The target is RelE from Streptomyces, an mRNA-degrading endonuclease and the toxin of the RelBE toxin-antitoxin system. The site comprises a strand near its N-terminus and an adjoining helical surface, where hydrophobic side chains lie among charged ones.

Target sequence: MTWRVLWEPAALNAATGHLKDDPQGVDALLRATDQLAEDERPEGSRAWGVDHRRLHHGPWRILYRIDAEARTLHIEHIGRTVM

The binder is a 90-residue miniprotein that meets this site with two helices.

Starting sequence: HLTRRERAMKRIKILRPEIRAFRRQVIKKLAQQLKLMEQIEAIIEATGEGGPGAAEIKAKRKEIEKIGKEINALNIKVNENRKEILMLLQ

The predicted pose of the binder on its target:
């Protein structure tokens, strides 16, 4: 009972934008999104409207959409706090 | 004579390093996208966006899109390996 995890182009662009300043953080982001495949509602996540959830993982905020018909989680937005 | 548990552990020892290798490839491809973005920025700075480098900018943006699809294909492979590991551990 696992999900595919697909990144929207805007989310990939955001992750690429942090690669120079925080390469270790980008690695942690990828690991966190891989874990969503096994648990679409992990600790640190909250509902964000009808089909969306927001995951807080370290400095990262990850907005994703649960597409149950396709068994896919779509990573739509990546935010990073400066802290 | 290997037990079911021993066969599962041998398979997991193969699957886990593959996951790490796929993640390294994702990072490498993100770095490739960053380099392309920097090259686009340099062309714009030298000639303006609508100037003589416009075709090169368009080609590089298409390459960035292609790499994004390759990253998602790698993510699917990671998901598949993690799924197999979960099944073997049951």
């Amino acid at each position: 009972m696992t999900w595919r995890v697909l990144w929207e182009p805007a989310a990939l662009n955001a992750a690429t934008g942090h690669l120079k300043d925080d390469p270790q953080g980008v690695d942690a982001l990828l690991r966190a999104t891989d874990q969503l495949a096994e648990d679409e509602r992990p600790e640190g996540s909250r509902a964000w409207g009808v089909d969306h959830r927001r995951l807080h993982h370290g400095p990262w905020r990850i907005l994703y959409r649960i597409d149950a018909e396709a068994r896919t989680l779509h990573i739509e937005h990546i935010g990073r706090t400066v802290m | 004579h290997l037990t079911r548990r021993e066969r599962a552990m041998k398979r997991i020892k193969i699957l886990r390093p593959e996951i790490r290798a796929f993640r390294r490839q994702v990072i490498k491809k993100l770095a490739q996208q960053l380099k392309l973005m920097e090259q686009i920025e340099a062309i714009i700075e030298a000639t303006g966006e609508g100037g003589p480098g416009a075709a090169e900018i368009k080609a590089k943006r298409k390459e960035i899109e292609k790499i994004g699809k390759e990253i998602n294909a790698l993510n699917i492979k990671v998901n598949e390996n993690r799924k197999e590991i979960l099944m073997l551990l049951q």

All structures and effects described here are computed by structure prediction, and none is measured. Each mutant is compared with the parent, meaning the best design up to that point. Replacements are always in the binder.

## Mutant 1: N72L/V78R

On helix 2, N72 lies against target L6 and W7 and hydrogen-bonds to the W7 backbone, while V78 rests on target D34. Should N72L/V78R be made, recognition of the target is predicted to deteriorate sharply. No reliable complex emerges. A leucine side chain cannot supply the backbone hydrogen bond, which is a plausible cause, although the two replacements are not separated here.

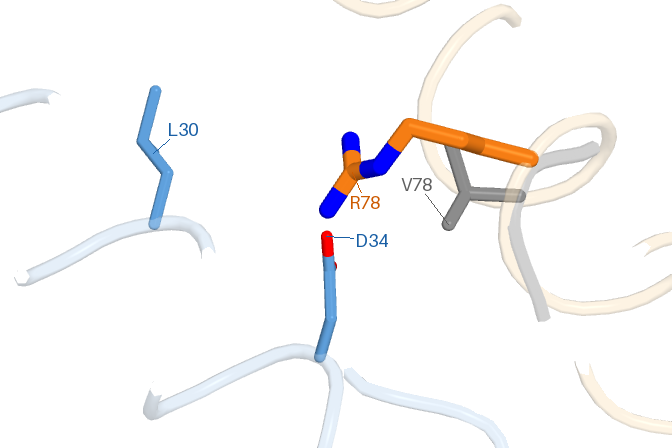
V78R laid onto the parent's pose near target L30 and D34, with the old side chain gray, the new one orange and target residues blue. Dashes in these pictures mark polar contacts in a single prediction; the discussion ignores those that don't recur across predictions.

## Mutant 2: L30V

Binder L30, on helix 1, only grazes target L12, T16, L19 and V26. On this prediction, L30V would make binding much weaker. The binder can no longer be placed with confidence. Light as its contacts are, leucine may fill a largely hydrophobic patch that the shorter, β-branched valine fits poorly.

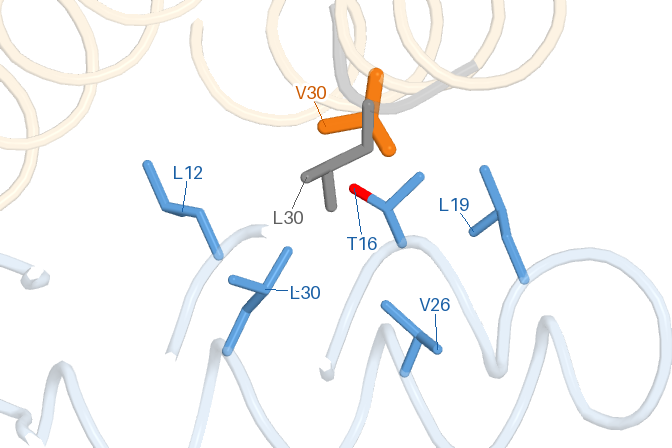
L30V laid onto the parent's pose, with target L12, T16, L19, V26 and L30.

## Mutant 3: L30I

The same leucine, at the edge of contact with target L12, T16, L19 and V26, becomes its isomer. Due to L30I, the modelled interaction is severely undermined, again leaving no dependable pose. Since size and hydrophobicity are preserved, shape probably matters: isoleucine and valine both branch beside the backbone and suit a helix less well than leucine.

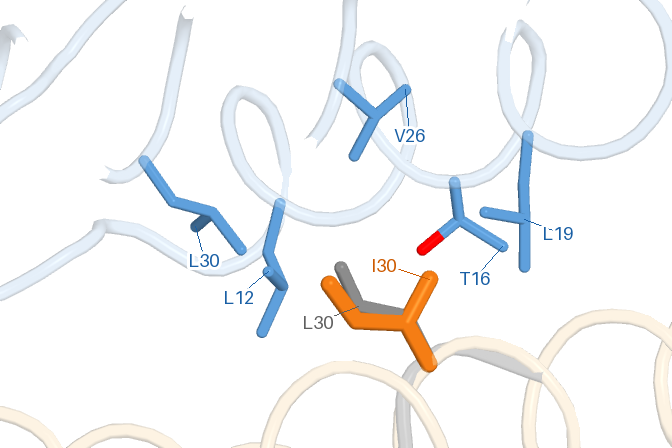
L30I among target L12, T16, L19, V26 and L30.

## Mutant 4: M37F/K83A

M37 on helix 1 contacts target N13 and T16, and K83 on helix 2 contacts target T2. The expected effect of M37F/K83A on affinity is beneficial, and this mutant becomes the parent. F37 rests on N13, A83 scarcely reaches T2, and binder L30 settles against target L19. That added hydrophobic contact may help, but neither replacement can be credited alone.

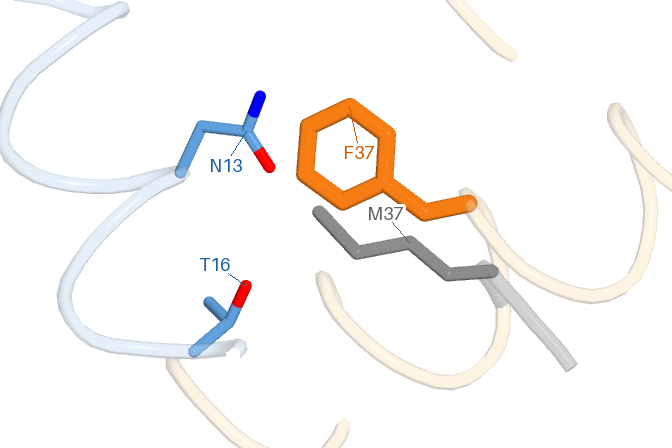
M37F beside target N13 and T16.

## Mutant 5: R23Q

R23 on helix 1 forms a salt bridge with target D34 and lies along target R31, despite their like charges. Should R23Q be made, predicted recognition will deteriorate greatly. The resulting pose is too uncertain to assign contacts. Pairing with an acidic target residue, which neutral glutamine cannot do by charge, appears to outweigh any repulsion from R31.

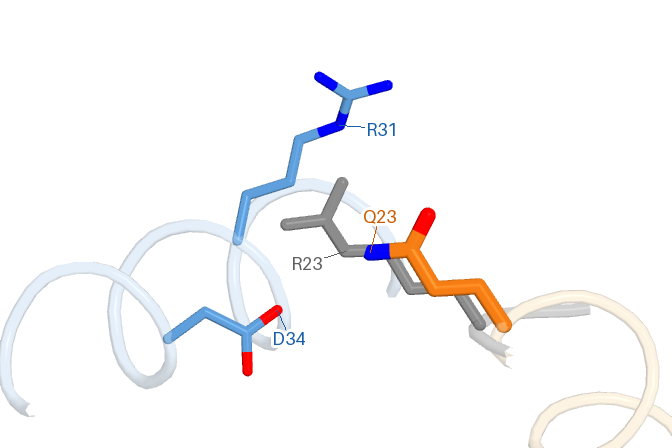
R23Q laid onto the parent's pose, with target R31 and D34.

## Mutant 6: F37N/I67L

F37 leans on target N13, whereas I67 on helix 2 has no consistent contact with the target. On this prediction, F37N/I67L would make binding much stronger, and both replacements are carried forward. N37 hydrogen-bonds to N13, L67 stays out of the interface, and binder L30 loses its packing against target L19. Removing a bulky ring from a polar surface may help, as may leucine's greater helix propensity, but their shares are unresolved.

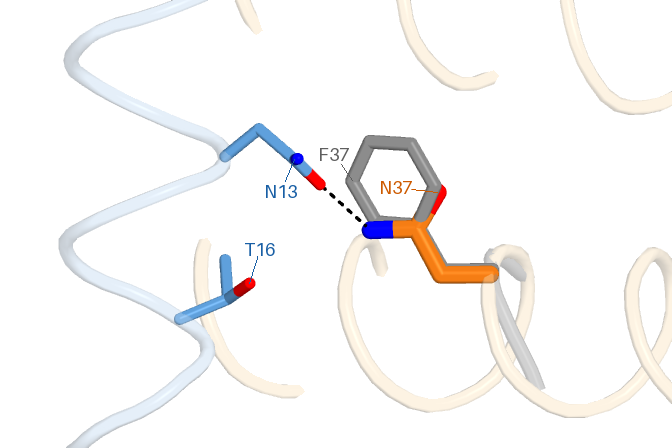
F37N beside target N13 and T16.

## Mutant 7: I27S/G68Y

I27 on helix 1 sits against target L19 and L30, and G68 on helix 2 just brushes target L12. Due to I27S/G68Y, the computed interaction is undermined. Y68 gains contact with target P9 and L12, but S27 makes no steady contact, and binder V26, L30 and V78 lose packing. The tyrosine may fail to compensate for the lost hydrophobic anchor, or may itself displace the binder.

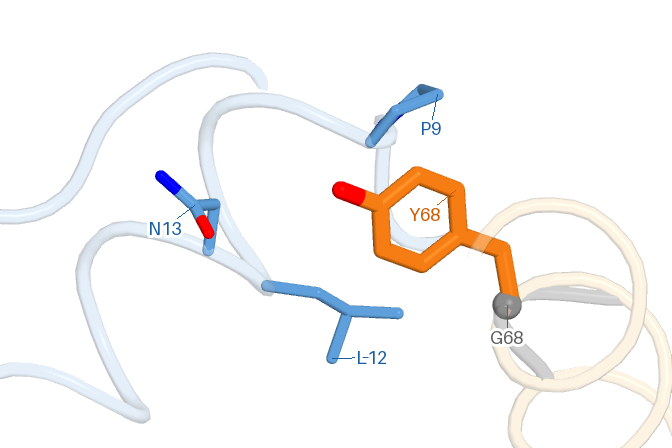
G68Y with target P9, L12 and N13.

## Mutant 8: R23K/N79W

In this parent, R23 touches target R31 and pairs with target D34, while N79 on helix 2 rests on target A37. The predicted effect of R23K/N79W on affinity is strongly detrimental. K23 keeps the salt bridge but leaves R31, and W79 spreads over target T2, W3 and R4, hydrogen-bonding to T2. Binder V26, L30 and N72 lose packing on target L30, L12 and W7, respectively. The large indole may shift the binder, although lysine could also contribute.

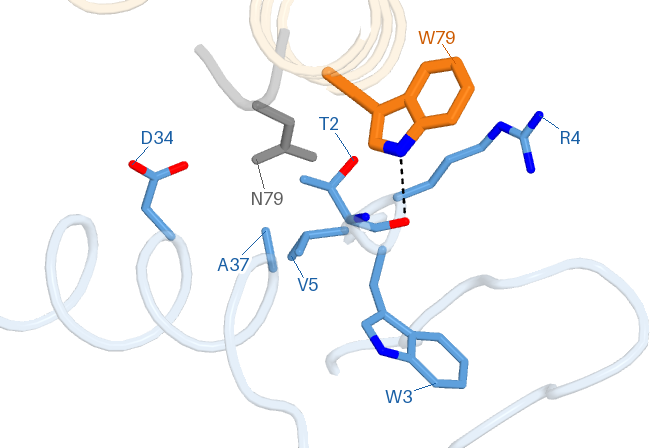
N79W with target T2, W3, R4, V5, D34 and A37.

## Mutant 9: N79Q

N79, in contact with target A37, is lengthened by one methylene group. Should N79Q be made, recognition is expected to improve, and the replacement is retained. Q79 hydrogen-bonds to the backbone of target V5 and to target D34, packing against both as well as A37. Binder R82 also gains contact with target Q35. The longer amide probably spans the gap between the target's strand and helix without tryptophan's bulk.

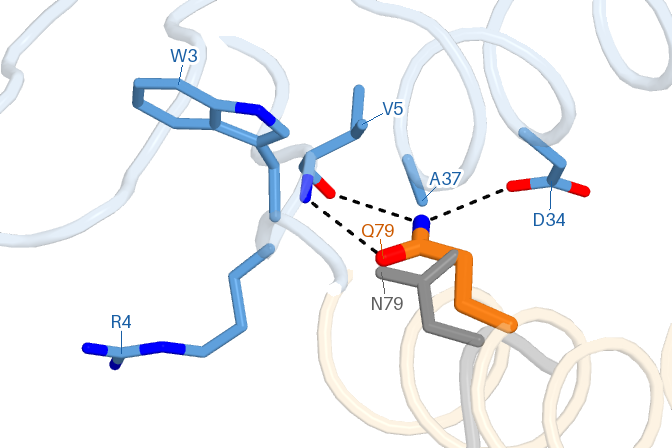
N79Q with target W3, R4, V5, D34 and A37.

## Mutant 10: I76L/R82K

On helix 2, I76 covers target R4 and L6, and R82 lies against target Q35 and E38, forming a salt bridge with the latter. On this prediction, I76L/R82K would make binding essentially no different, so the parent stands. L76 keeps the same partners, and K82 retains the bridge and hydrogen-bonds to Q35. Both replacements seem to preserve the chemistry that matters.

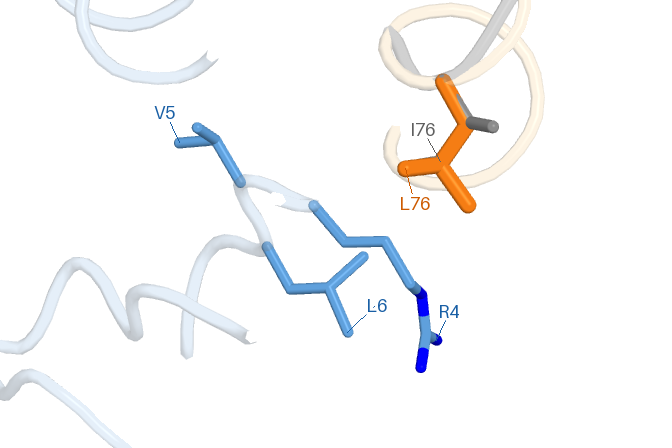
I76L against target R4, V5 and L6.

## Mutant 11: N72I/R82E

N72 contacts target L6 and W7, including the backbone hydrogen bond, and R82 engages target Q35 and E38. Due to N72I/R82E, the modelled interaction is badly undermined. No trustworthy pose remains. Isoleucine forfeits the hydrogen bond, as leucine does in mutant 1, and glutamate would bring negative charge toward target D34 and E38. Either could account for the loss.

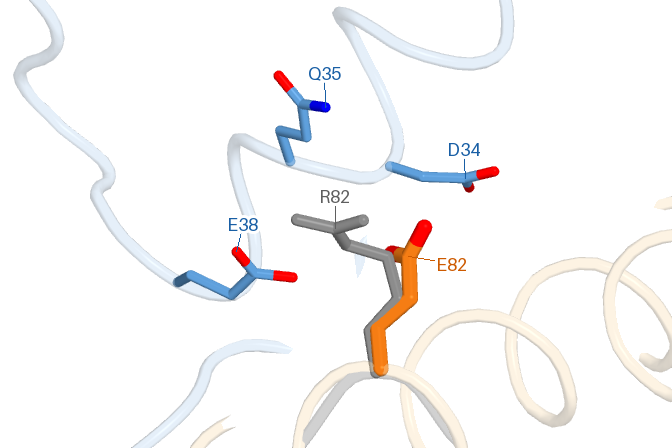
R82E laid onto the parent's pose, with target D34, Q35 and E38.

## Mutant 12: E38K/V78R

Binder E38 on helix 1 forms a salt bridge with target K20, and V78 touches target D34. No appreciable effect on affinity is expected from E38K/V78R, and it is not kept. K38 loses the bridge, R78 forms one with D34, and binder R23 switches from D34 to target D27. Gains and losses may cancel. Tolerance of V78R here points to N72L as the likelier cause in mutant 1, though the backgrounds differ.

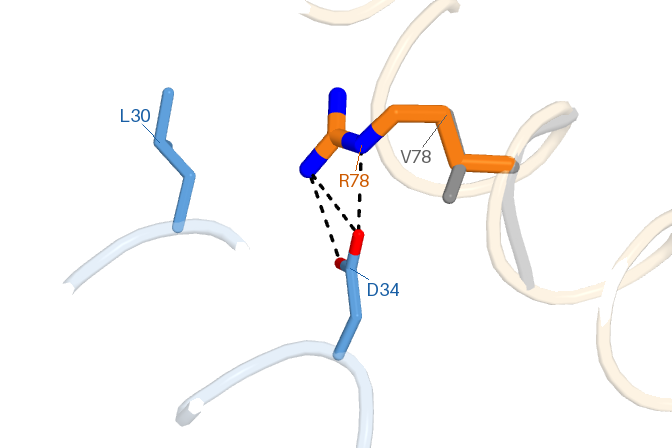
V78R near target L30 and D34.

## Mutant 13: N75L/V78I

N75 on helix 2 lightly touches target W7 and D34, and V78 abuts that same aspartate. Should N75L/V78I be made, predicted recognition will continue largely unaltered, and the parent is retained. L75 packs against W7, but binder N72 loses its packing there, I78 only skims D34, and binder Q79 lets go of D34. Contacts seem to be traded, with no net benefit.

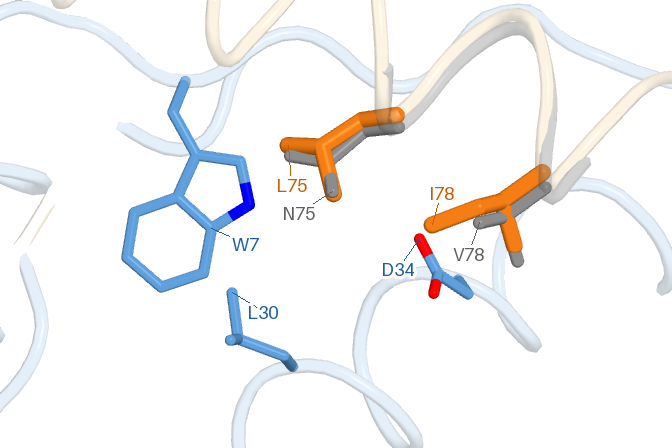
N75L/V78I with target W7, L30 and D34.

## Mutant 14: E18Q

E18 lies on helix 1 and has no lasting contact with the target. On this prediction, E18Q would leave binding about the same, and it is not adopted. Q18 is likewise outside the interface, which probably explains why the charge is dispensable.

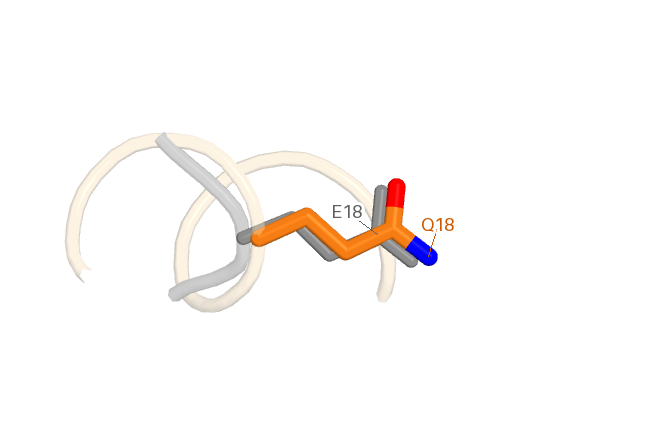
E18Q, with no target residue near enough to be drawn.

## Mutant 15: N37A

N37 hydrogen-bonds to target N13. With N37A, the computed interaction is essentially undisturbed, and the parent keeps its asparagine. A37 hardly reaches N13, so the hydrogen bond appears to contribute little. The gain in mutant 6 therefore more likely reflects removal of phenylalanine, I67L, or both.

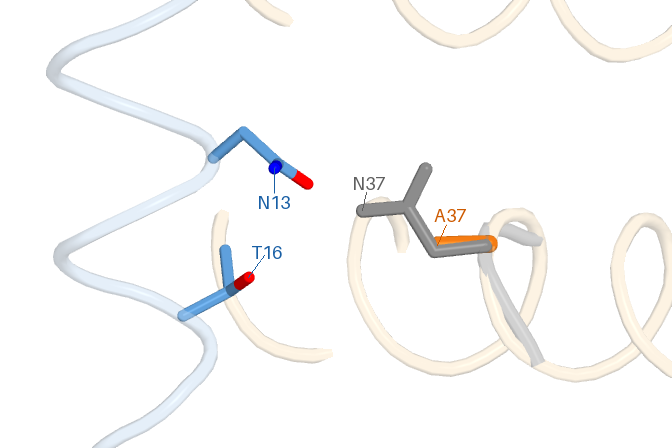
N37A beside target N13 and T16.

## Mutant 16: A83R

A83 makes only marginal contact with target T2. Little or no effect on affinity is expected from A83R, and alanine stays. R83 lies against T2 and hydrogen-bonds to it, while binder R82 loses its packing and salt bridge with target E38. The new contact may simply offset its neighbor's loss.

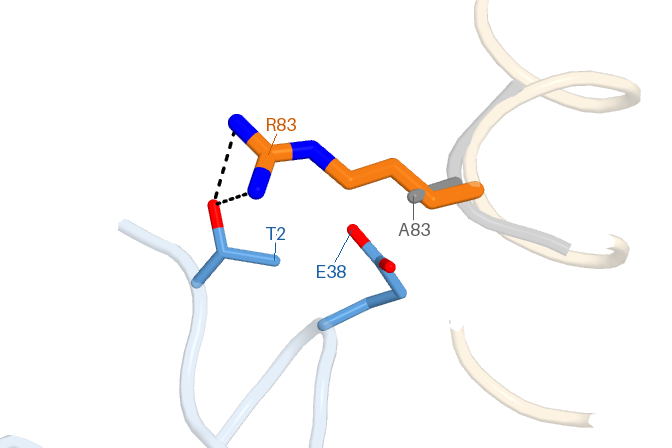
A83R with target T2 and E38.

## Mutant 17: E38N/I71V

Binder E38 pairs with target K20, and I71 on helix 2 rests on target L12. Should E38N/I71V be made, recognition is predicted to continue much as before, leaving the parent unchanged. N38 has no steady partner, while V71 still reaches L12. Together with mutant 12, this suggests that the K20 salt bridge is expendable.

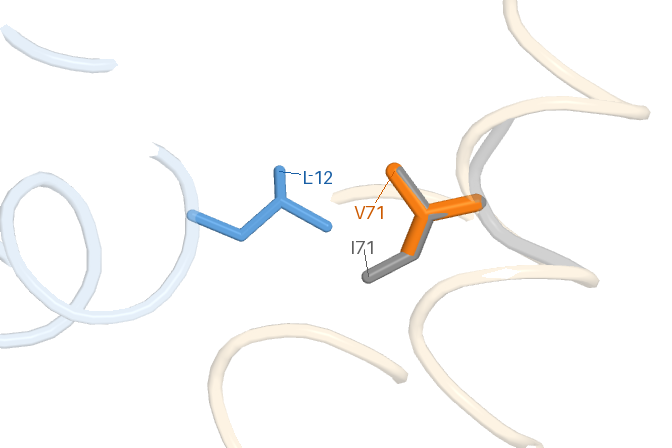
I71V against target L12.

## The best design and what the predictions favor

The best design overall is mutant 9, which carries M37N/I67L/N79Q/K83A relative to the start. It is predicted to bind far better than the starting design, and its interface is modelled with confidence.

Final sequence: HLTRRERAMKRIKILRPEIRAFRRQVIKKLAQQLKLNEQIEAIIEATGEGGPGAAEIKAKRKEIEKLGKEINALNIKVQENRAEILMLLQ

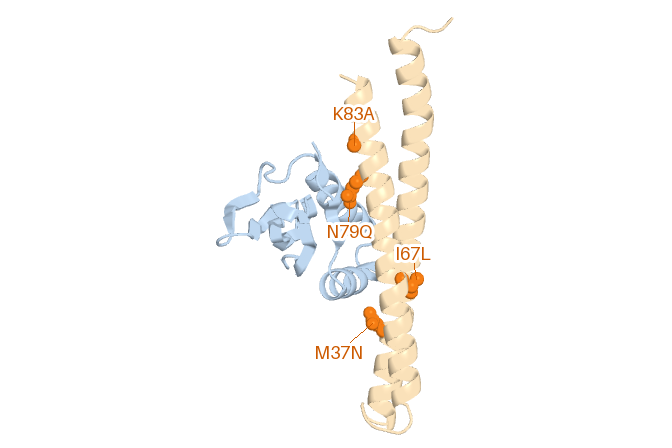
The whole final complex, with the target pale blue, the binder pale orange and side chains that differ from the start as orange spheres.

On binder helix 1, the predictions favor a hydrophobic face made of V26, I27, L30 and L34, set against target T16, L19 and L30. Binder position 30 prefers leucine to either β-branched substitute tested. Beside this face, arginine at position 23 supplies a positive charge for target D34. Position 37 accepts a small side chain, either asparagine or alanine, in designs that also carry L67.

On helix 2, they favor amides that hydrogen-bond to the backbone of the target strand: asparagine at 72 for target W7 and glutamine at 79 for target V5. Aliphatic residues at binder positions 71 and 76 cover target L12 and L6 with some freedom of shape, and either arginine or lysine at 82 suits target E38. The charges at binder positions 18 and 38 appear to matter little.

The clearest things to avoid in the binder are β-branching at 30 and loss of the positive charge at 23. Paired replacements also argue, less directly, against hydrophobic residues at 72, an acid at 82, tryptophan at 79, and serine at 27 combined with tyrosine at 68. In these predictions, new contacts bring little when they come at the expense of the hydrophobic face or the hold on the target strand.